Target, a bacterial HEPN domain-containing protein: MSAEKNISEARRWLKTAEDDLEAALVLFENSKFPYACFLAQQAGEKALKAVWYAADADPWCHSVLKLVNDLEEIDLKLYARLRPLKKSAGLLDKFYIPTRYPNGLPDLTPAEVYNVEDAASGLDAARKIISASRELTEEAG

Starting binder, a 67-residue minibinder: FPRQNGRKLTKREVELVDEAFNRTMAAAYGAHALYERTGDPRFGREFDELVEAATRLAARFLESLAQ

Here is the predicted structure of the unmutated complex.
Amino acid sequence: MSAEKNISEARRWLKTAEDDLEAALVLFENSKFPYACFLAQQAGEKALKAVWYAADADPWCHSVLKLVNDLEEIDLKLYARLRPLKKSAGLLDKFYIPTRYPNGLPDLTPAEVYNVEDAASGLDAARKIISASRELTEEAG
Amino acid sequence: FPRQNGRKLTKREVELVDEAFNRTMAAAYGAHALYERTGDPRFGREFDELVEAATRLAARFLESLAQ
Repeated sequence: MSAEKNISEARRWLKTAEDDLEAALVLFENSKFPYACFLAQQAGEKALKAVWYAADADPWCHSVLKLVNDLEEIDLKLYARLRPLKKSAGLLDKFYIPTRYPNGLPDLTPAEVYNVEDAASGLDAARKIISASRELTEEAG
Repeated sequence: FPRQNGRKLTKREVELVDEAFNRTMAAAYGAHALYERTGDPRFGREFDELVEAATRLAARFLESLAQ
């Protein structure tokens, strides 16, 4: 993939991540905390995928923490920039679908799983990851 | 979210969207579990599609809240 296509793809993913965070904030303000948690995780995941595409690498997983950790094998400078966010990335992995339904059964209600504190922490984590990913994507372009 | 604002959803329609979201998430979990158990990439693709569907259903709540 050419450098121009890499940056174009990265910008597309970053825009989608920003849209997901914006949606999560509106849902949070309307007390839809499980949906806010879901979209916060999606926002963080997509923001890191933008960084991977900017680095001409294939982001093959859904774990936000793994997307940070595996950059160590791809680009040590990017990893060093994102390493301070590993705690935020790990927090968002709690909202990844398999951890949201820990018993593997489809009968849990979203309202009974996540509260306002979960959603607020997730939004803060996603905001930090998006901010760092935007800076890195802009530097690559 | 890509959808333009539509008409405001009724209370019943919001309940149906919420039910559809929960069922879609449960299906996504099932596809993910099958992918982990079997390694069959078709379940991985099904998981991705279900996550996107759940995202669009969440967007319907935004339409009902913003209008």

The site was mostly helical. It included the target's acidic Asp19, Asp20 and Glu22, a nonpolar stretch of Ala23, Val26 and Leu27, and aromatic patches around Tyr35 and Phe38 and from Tyr96 to Tyr101. All structures and binding effects here were predicted by computation, and none was measured. Each design was made from and compared with the template, the best binder so far.

The first design, Phe21Met, changed the binder's first helix. The starting binder had no reliable pose, so its contacts were unknown. Predicted affinity was lower, and the pose remained too uncertain to show why.

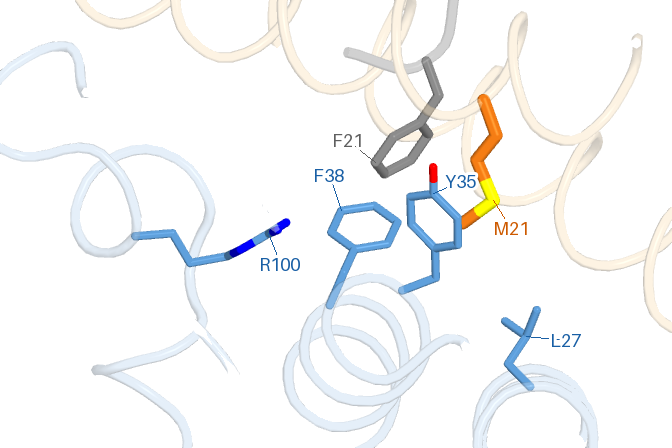
Phe21Met is shown with the old side chain in gray, the new in orange, and target Leu27, Tyr35, Phe38 and Arg100 in blue. Dashes in these pictures mark polar contacts in a single prediction; some don't hold up in repeat predictions, and the text doesn't count them.

Phe21Glu put an acid at the same position. It was predicted to be harmful, again without a dependable pose. Both results may reflect a preference for an aromatic ring here.

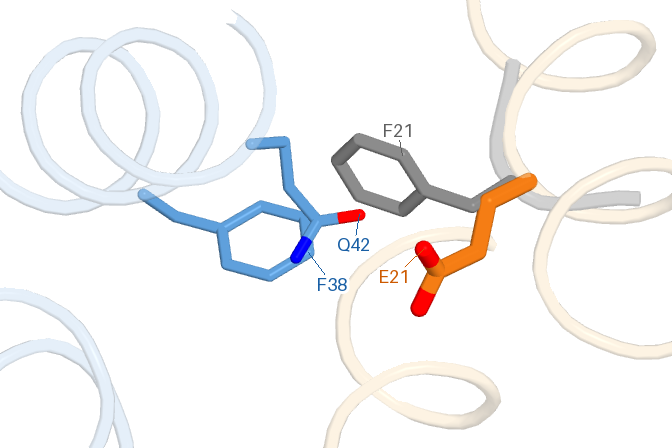
Phe21Glu is shown with target Phe38 and Gln42, the old binder overlaid on the new pose.

Phe1Tyr+Asp18Leu+Ala26Ile+Asp48Gln altered the N-terminal loop and both helices. The set was predicted to diminish binding, and no single mutation could be blamed.

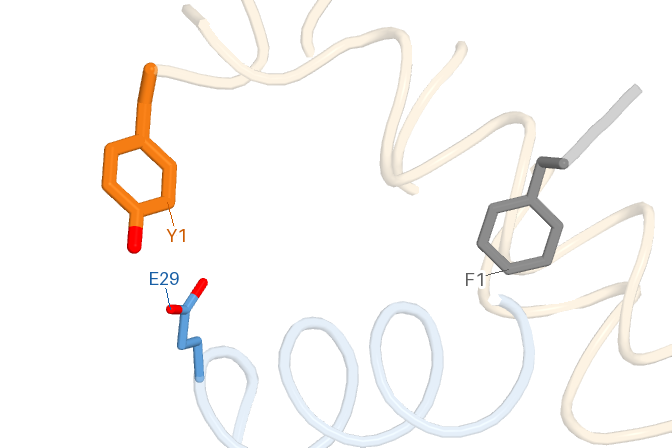
Phe1Tyr is shown with target Glu29, the old binder overlaid on the new pose.

Phe1Arg+His32Met+Thr55Val+Leu65Ser also spanned the loop and both helices. Predicted affinity was lower, with no trustworthy contacts to explain it.

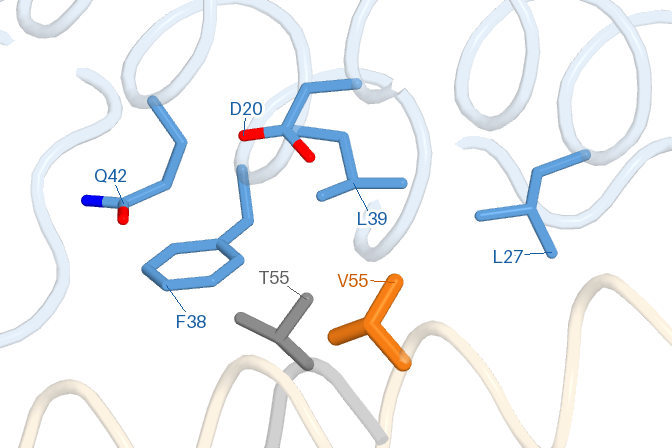
Thr55Val is shown with target Asp20, Leu27, Phe38, Leu39 and Gln42.

Phe1Leu exchanged the ring at the N-terminus for an aliphatic side chain. It was predicted to be harmless but no help. The pose stayed unresolved, and the starting binder remained the template.

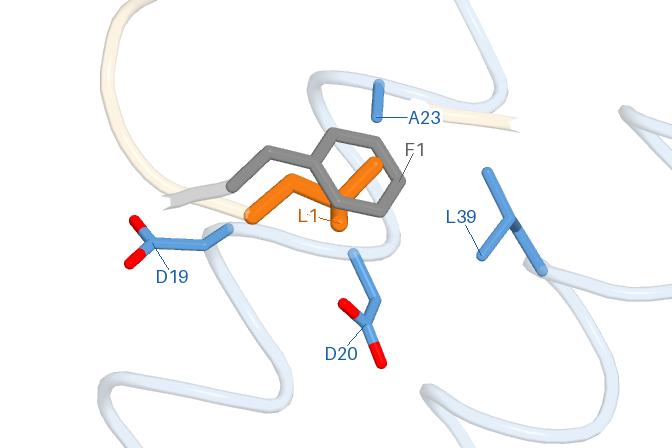
Phe1Leu is shown with target Asp19, Asp20, Ala23 and Leu39.

Tyr29Gln replaced a ring in the first helix with a slimmer amide. It was predicted to boost binding and became the template. The binder now had a defined pose, with Gln29 against target Ile97 and Tyr101, where tyrosine may have been too bulky.

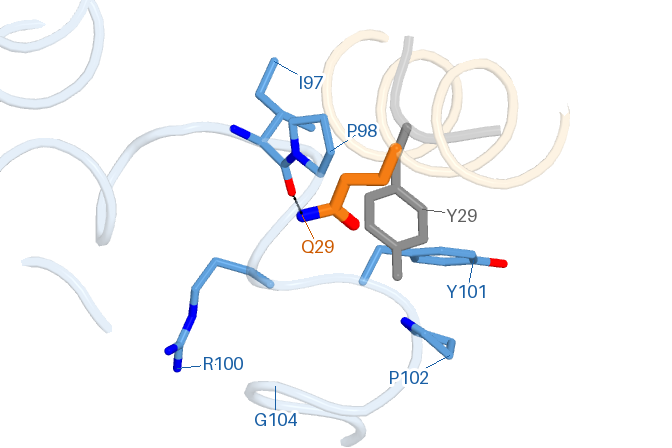
Tyr29Gln is shown with target Ile97, Pro98, Arg100 and Tyr101.

Ala28Tyr enlarged the neighboring binder residue, which had grazed target Ile97. Predicted affinity was far lower. The pose became uncertain, suggesting that a ring had no room there.

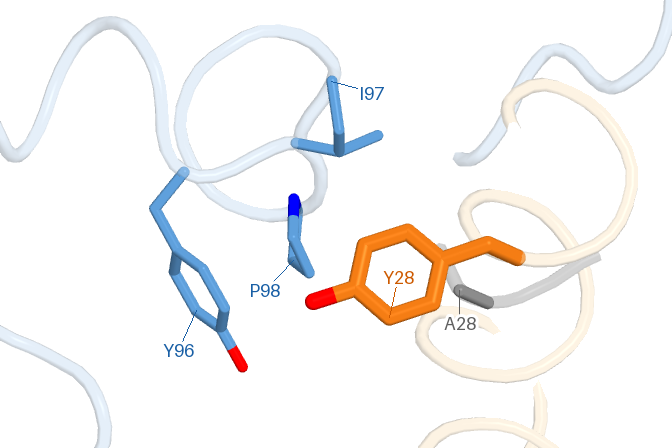
Ala28Tyr is shown with target Tyr96, Ile97 and Pro98.

Leu62His changed a second-helix residue that rested on target Ala23, Val26 and Leu27. It was predicted to be very harmful, and the binder could no longer be placed reliably. A bulky polar ring probably suited this nonpolar patch poorly.

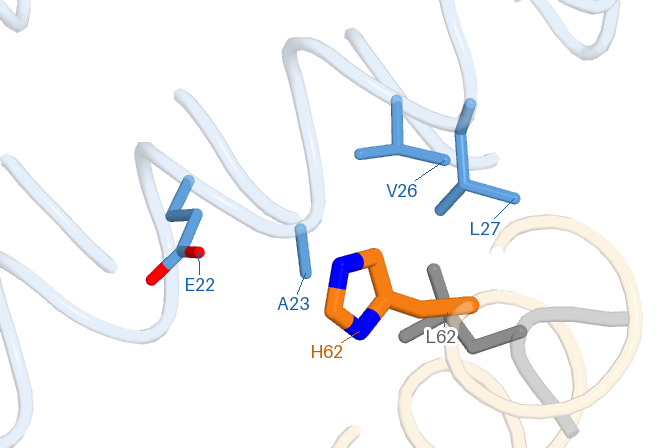
Leu62His is shown with target Glu22, Ala23, Val26 and Leu27.

Leu62Ala cut the same side chain back to a methyl group. Predicted affinity was far higher, and this design became the template. Alanine still touched target Ala23, Val26 and Leu27, while binder Ala58 reached target Leu39 and binder Phe61 reached target Leu27. Binder Phe1 left target Ala23 and Leu39. The small residue probably let the second helix settle closer.

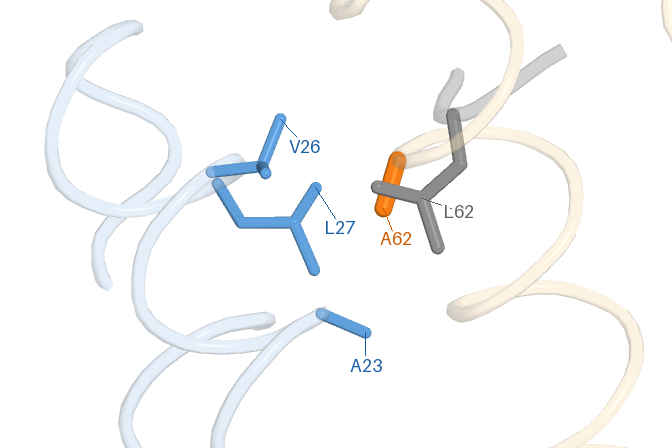
Leu62Ala is shown with target Ala23, Val26 and Leu27.

Phe21Tyr+Met25Tyr+Ala26Glu+Phe61Ser changed both helices. Phe21 had touched target Tyr35 and Phe38; Met25, target Phe38, Ile97, Arg100 and Tyr101; and Phe61, target Leu27, Lys32 and Tyr35. Ala26 had no consistent partner. The set was predicted to diminish binding sharply. Tyr21 kept its partners and Glu26 found none, but Tyr25 lost target Phe38 and Arg100, and Ser61 lost target Leu27 and Lys32. Lost packing may have outweighed the gains, which included a salt bridge from binder Asp18 to target Lys32, though the individual effects could not be separated.

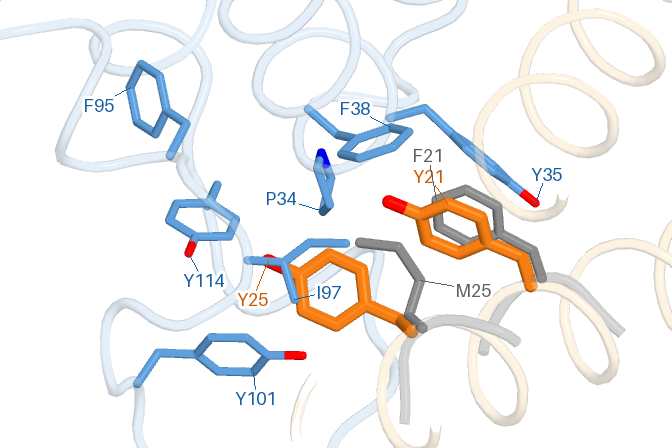
Met25Tyr and Phe21Tyr are shown with target Tyr35, Phe38, Ile97 and Tyr101.

Asp18Met replaced a first-helix acid that hydrogen-bonded to target Tyr35. Predicted affinity was much lower. Methionine lay against Tyr35 without that bond, and binder Ala58 lost the same tyrosine. New contacts elsewhere, including a salt bridge from binder Glu52 to target Lys46, did not compensate, suggesting that the hydrogen bond mattered.

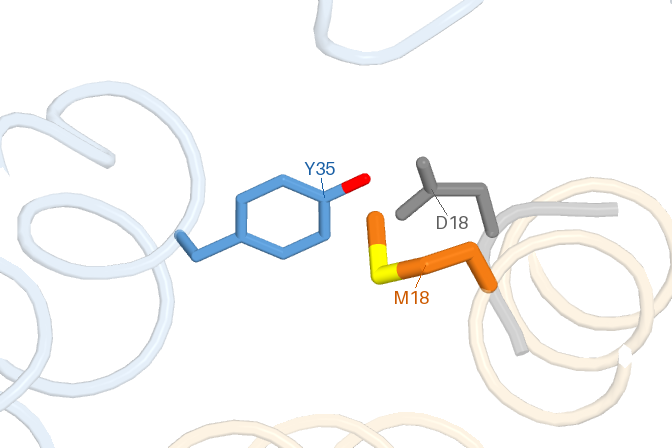
Asp18Met is shown with target Tyr35.

Leu65Met altered the end of the second helix, where leucine touched target Asn30. It was predicted to be harmful. Methionine kept Asn30 and added target Lys32, while binder Thr55 gained target Phe38 and binder Ala58 lost target Tyr35. These shifts did not clearly explain the result.

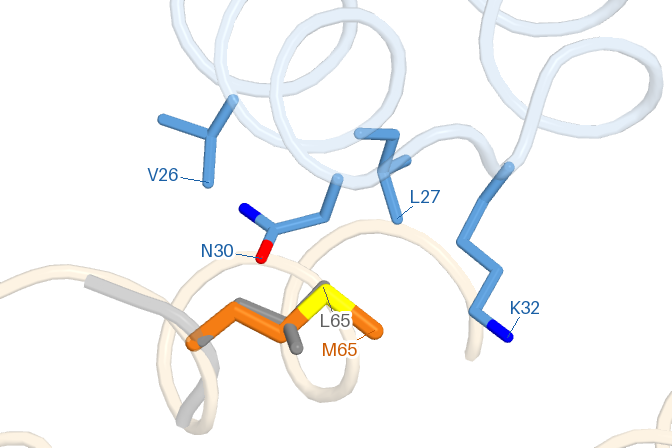
Leu65Met is shown with target Val26, Leu27, Asn30 and Lys32.

Phe47Ile removed a second-helix ring that lay against target His62, Tyr96 and Ile97. It was predicted to be harmless, and the template was kept. Isoleucine only brushed Tyr96, while binder Thr55 met target Phe38, so the ring's contacts seemed dispensable.

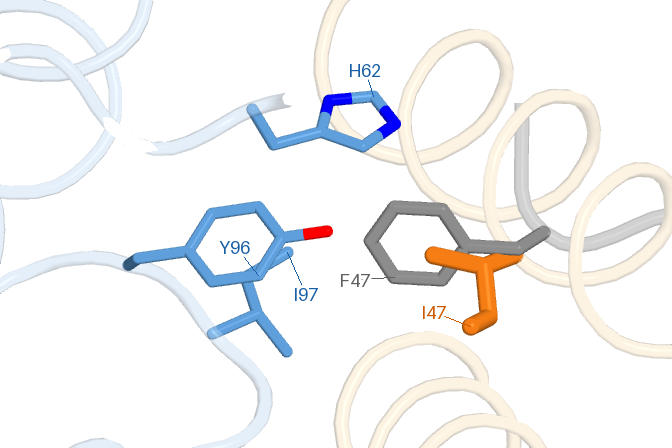
Phe47Ile is shown with target His62, Tyr96 and Ile97.

Asn22Met+Ala54Val+Ala59Pro+Leu65Phe came next. Asn22 had skimmed target Tyr101 and Pro110, and Ala59 target Ala23, while Ala54 sat on target Phe38 and Leu65 on target Asn30. Predicted affinity was far lower, and no reliable pose remained. Proline may have disrupted the second helix, but it was not tested alone.

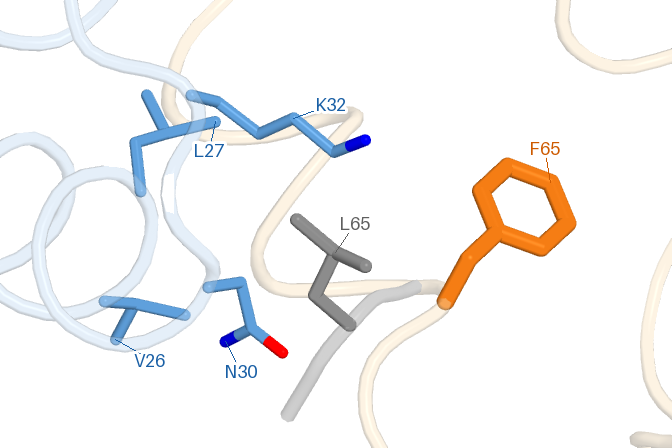
Leu65Phe is shown with target Val26, Leu27, Asn30 and Lys32, the variant overlaid on the template's pose.

Met25Leu put a branched side chain in the first helix, where methionine touched target Phe38, Ile97, Arg100 and Tyr101. Predicted affinity was about the same, and the template kept methionine. Leucine held only Phe38 and Ile97, suggesting that this nonpolar contact was enough.

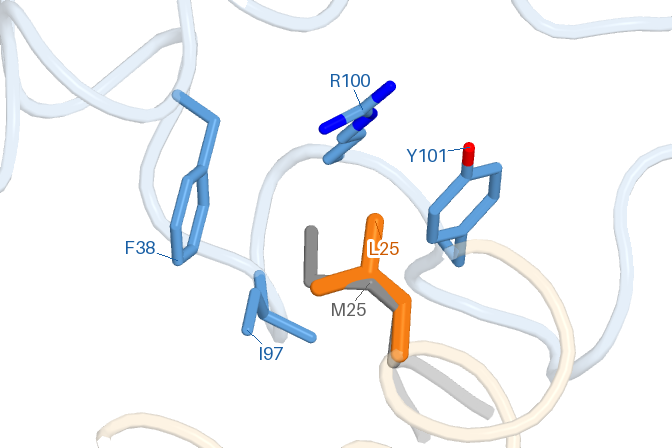
Met25Leu is shown with target Phe38, Ile97, Arg100 and Tyr101.

Asn22Ala+Ala54Leu+Ala59Tyr+Phe61Leu changed the lightly engaged Asn22 and Ala59, along with Ala54 on target Phe38 and Phe61 on target Leu27, Lys32 and Tyr35. The set was predicted to be helpful and became the template. Tyr59 lay against target Asp19, Asp20, Ala23 and Leu39, hydrogen-bonding to the side chain and backbone of Asp20. Both leucines kept their predecessors' partners, and Ala22 had no lasting contact. Binder Phe1 gained target Asp19 and Glu22, while binder Met25 and Ala58 lost target Phe38 and Tyr35, respectively. Tyrosine's ring and hydroxyl plausibly suited this border between nonpolar and acidic surface, although the credit belonged to the whole set.

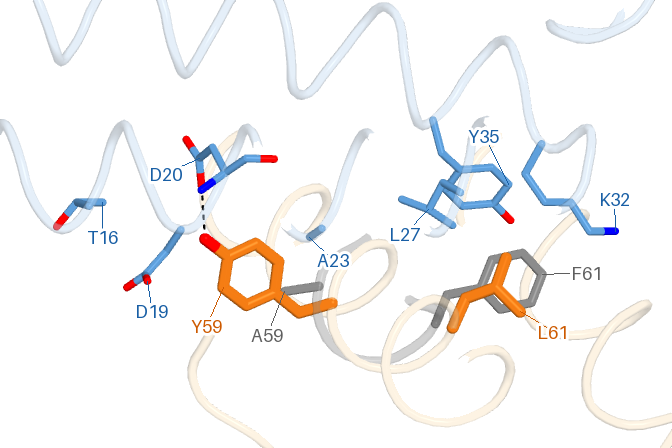
Ala59Tyr and Phe61Leu are shown with target Thr16, Asp19, Asp20, Ala23, Leu27, Lys32 and Tyr35.

Gln29His replaced a first-helix amide that touched target Ile97 and Tyr101 and by now hydrogen-bonded to the Ile97 backbone. It was predicted to be harmless but was not carried forward. Histidine lost the bond, kept the packing and added target Pro98, perhaps an even trade.

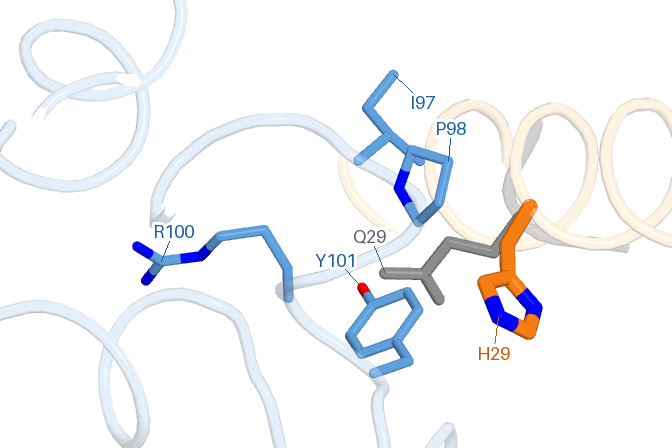
Gln29His is shown with target Ile97, Pro98, Arg100 and Tyr101.

Leu54His changed a second-helix residue resting on target Phe38. Predicted affinity was essentially unchanged, and the template stood. Histidine touched target Phe38 and Ile97, and binder Thr55 gained Phe38, while binder Met25 and Gln29 lost target Ile97 and Tyr101, respectively. The position appeared to tolerate different side chains.

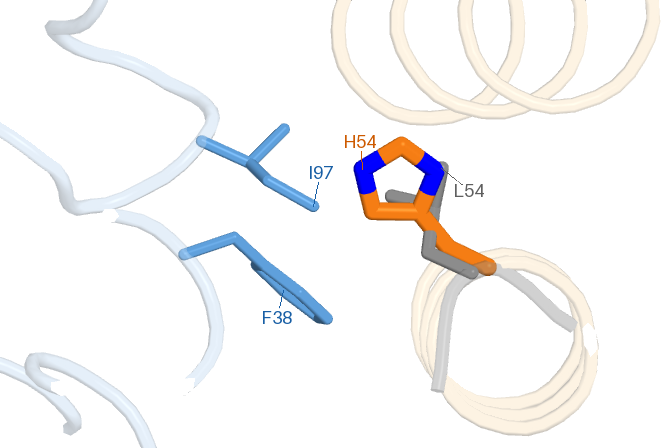
Leu54His is shown with target Phe38 and Ile97.

The best design carried Asn22Ala+Tyr29Gln+Ala54Leu+Ala59Tyr+Phe61Leu+Leu62Ala. Its predicted affinity was far higher than the starting binder's, and its interface was modeled with confidence.

Final binder: FPRQNGRKLTKREVELVDEAFARTMAAAQGAHALYERTGDPRFGREFDELVEALTRLAYRLAESLAQ

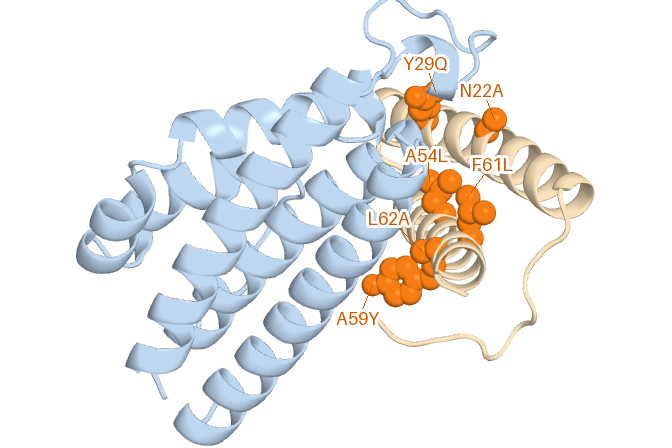
The final complex is shown with the target in pale blue, the binder in pale orange, and side chains that differ from the start as orange spheres.

On the binder's first helix, the predictions favored Asp18 hydrogen-bonded to target Tyr35, Phe21 against target Tyr35 and Phe38, and methionine or leucine at 25. Beside target Ile97, they favored a small residue at 28 and glutamine or histidine at 29. On the second helix, the clearest preference was for alanine at 62, against target Ala23, Val26 and Leu27. Tyr59, reaching target Asp20, was favored as part of a set with Ala22, Leu54 and Leu61, and leucine was preferred to methionine at 65. Binder positions 47 and 54 allowed some variation. The predictions argued against tyrosine at 28 or 29, leucine or histidine at 62, methionine at 18, and methionine or glutamate at 21, and less certainly against proline within the second helix.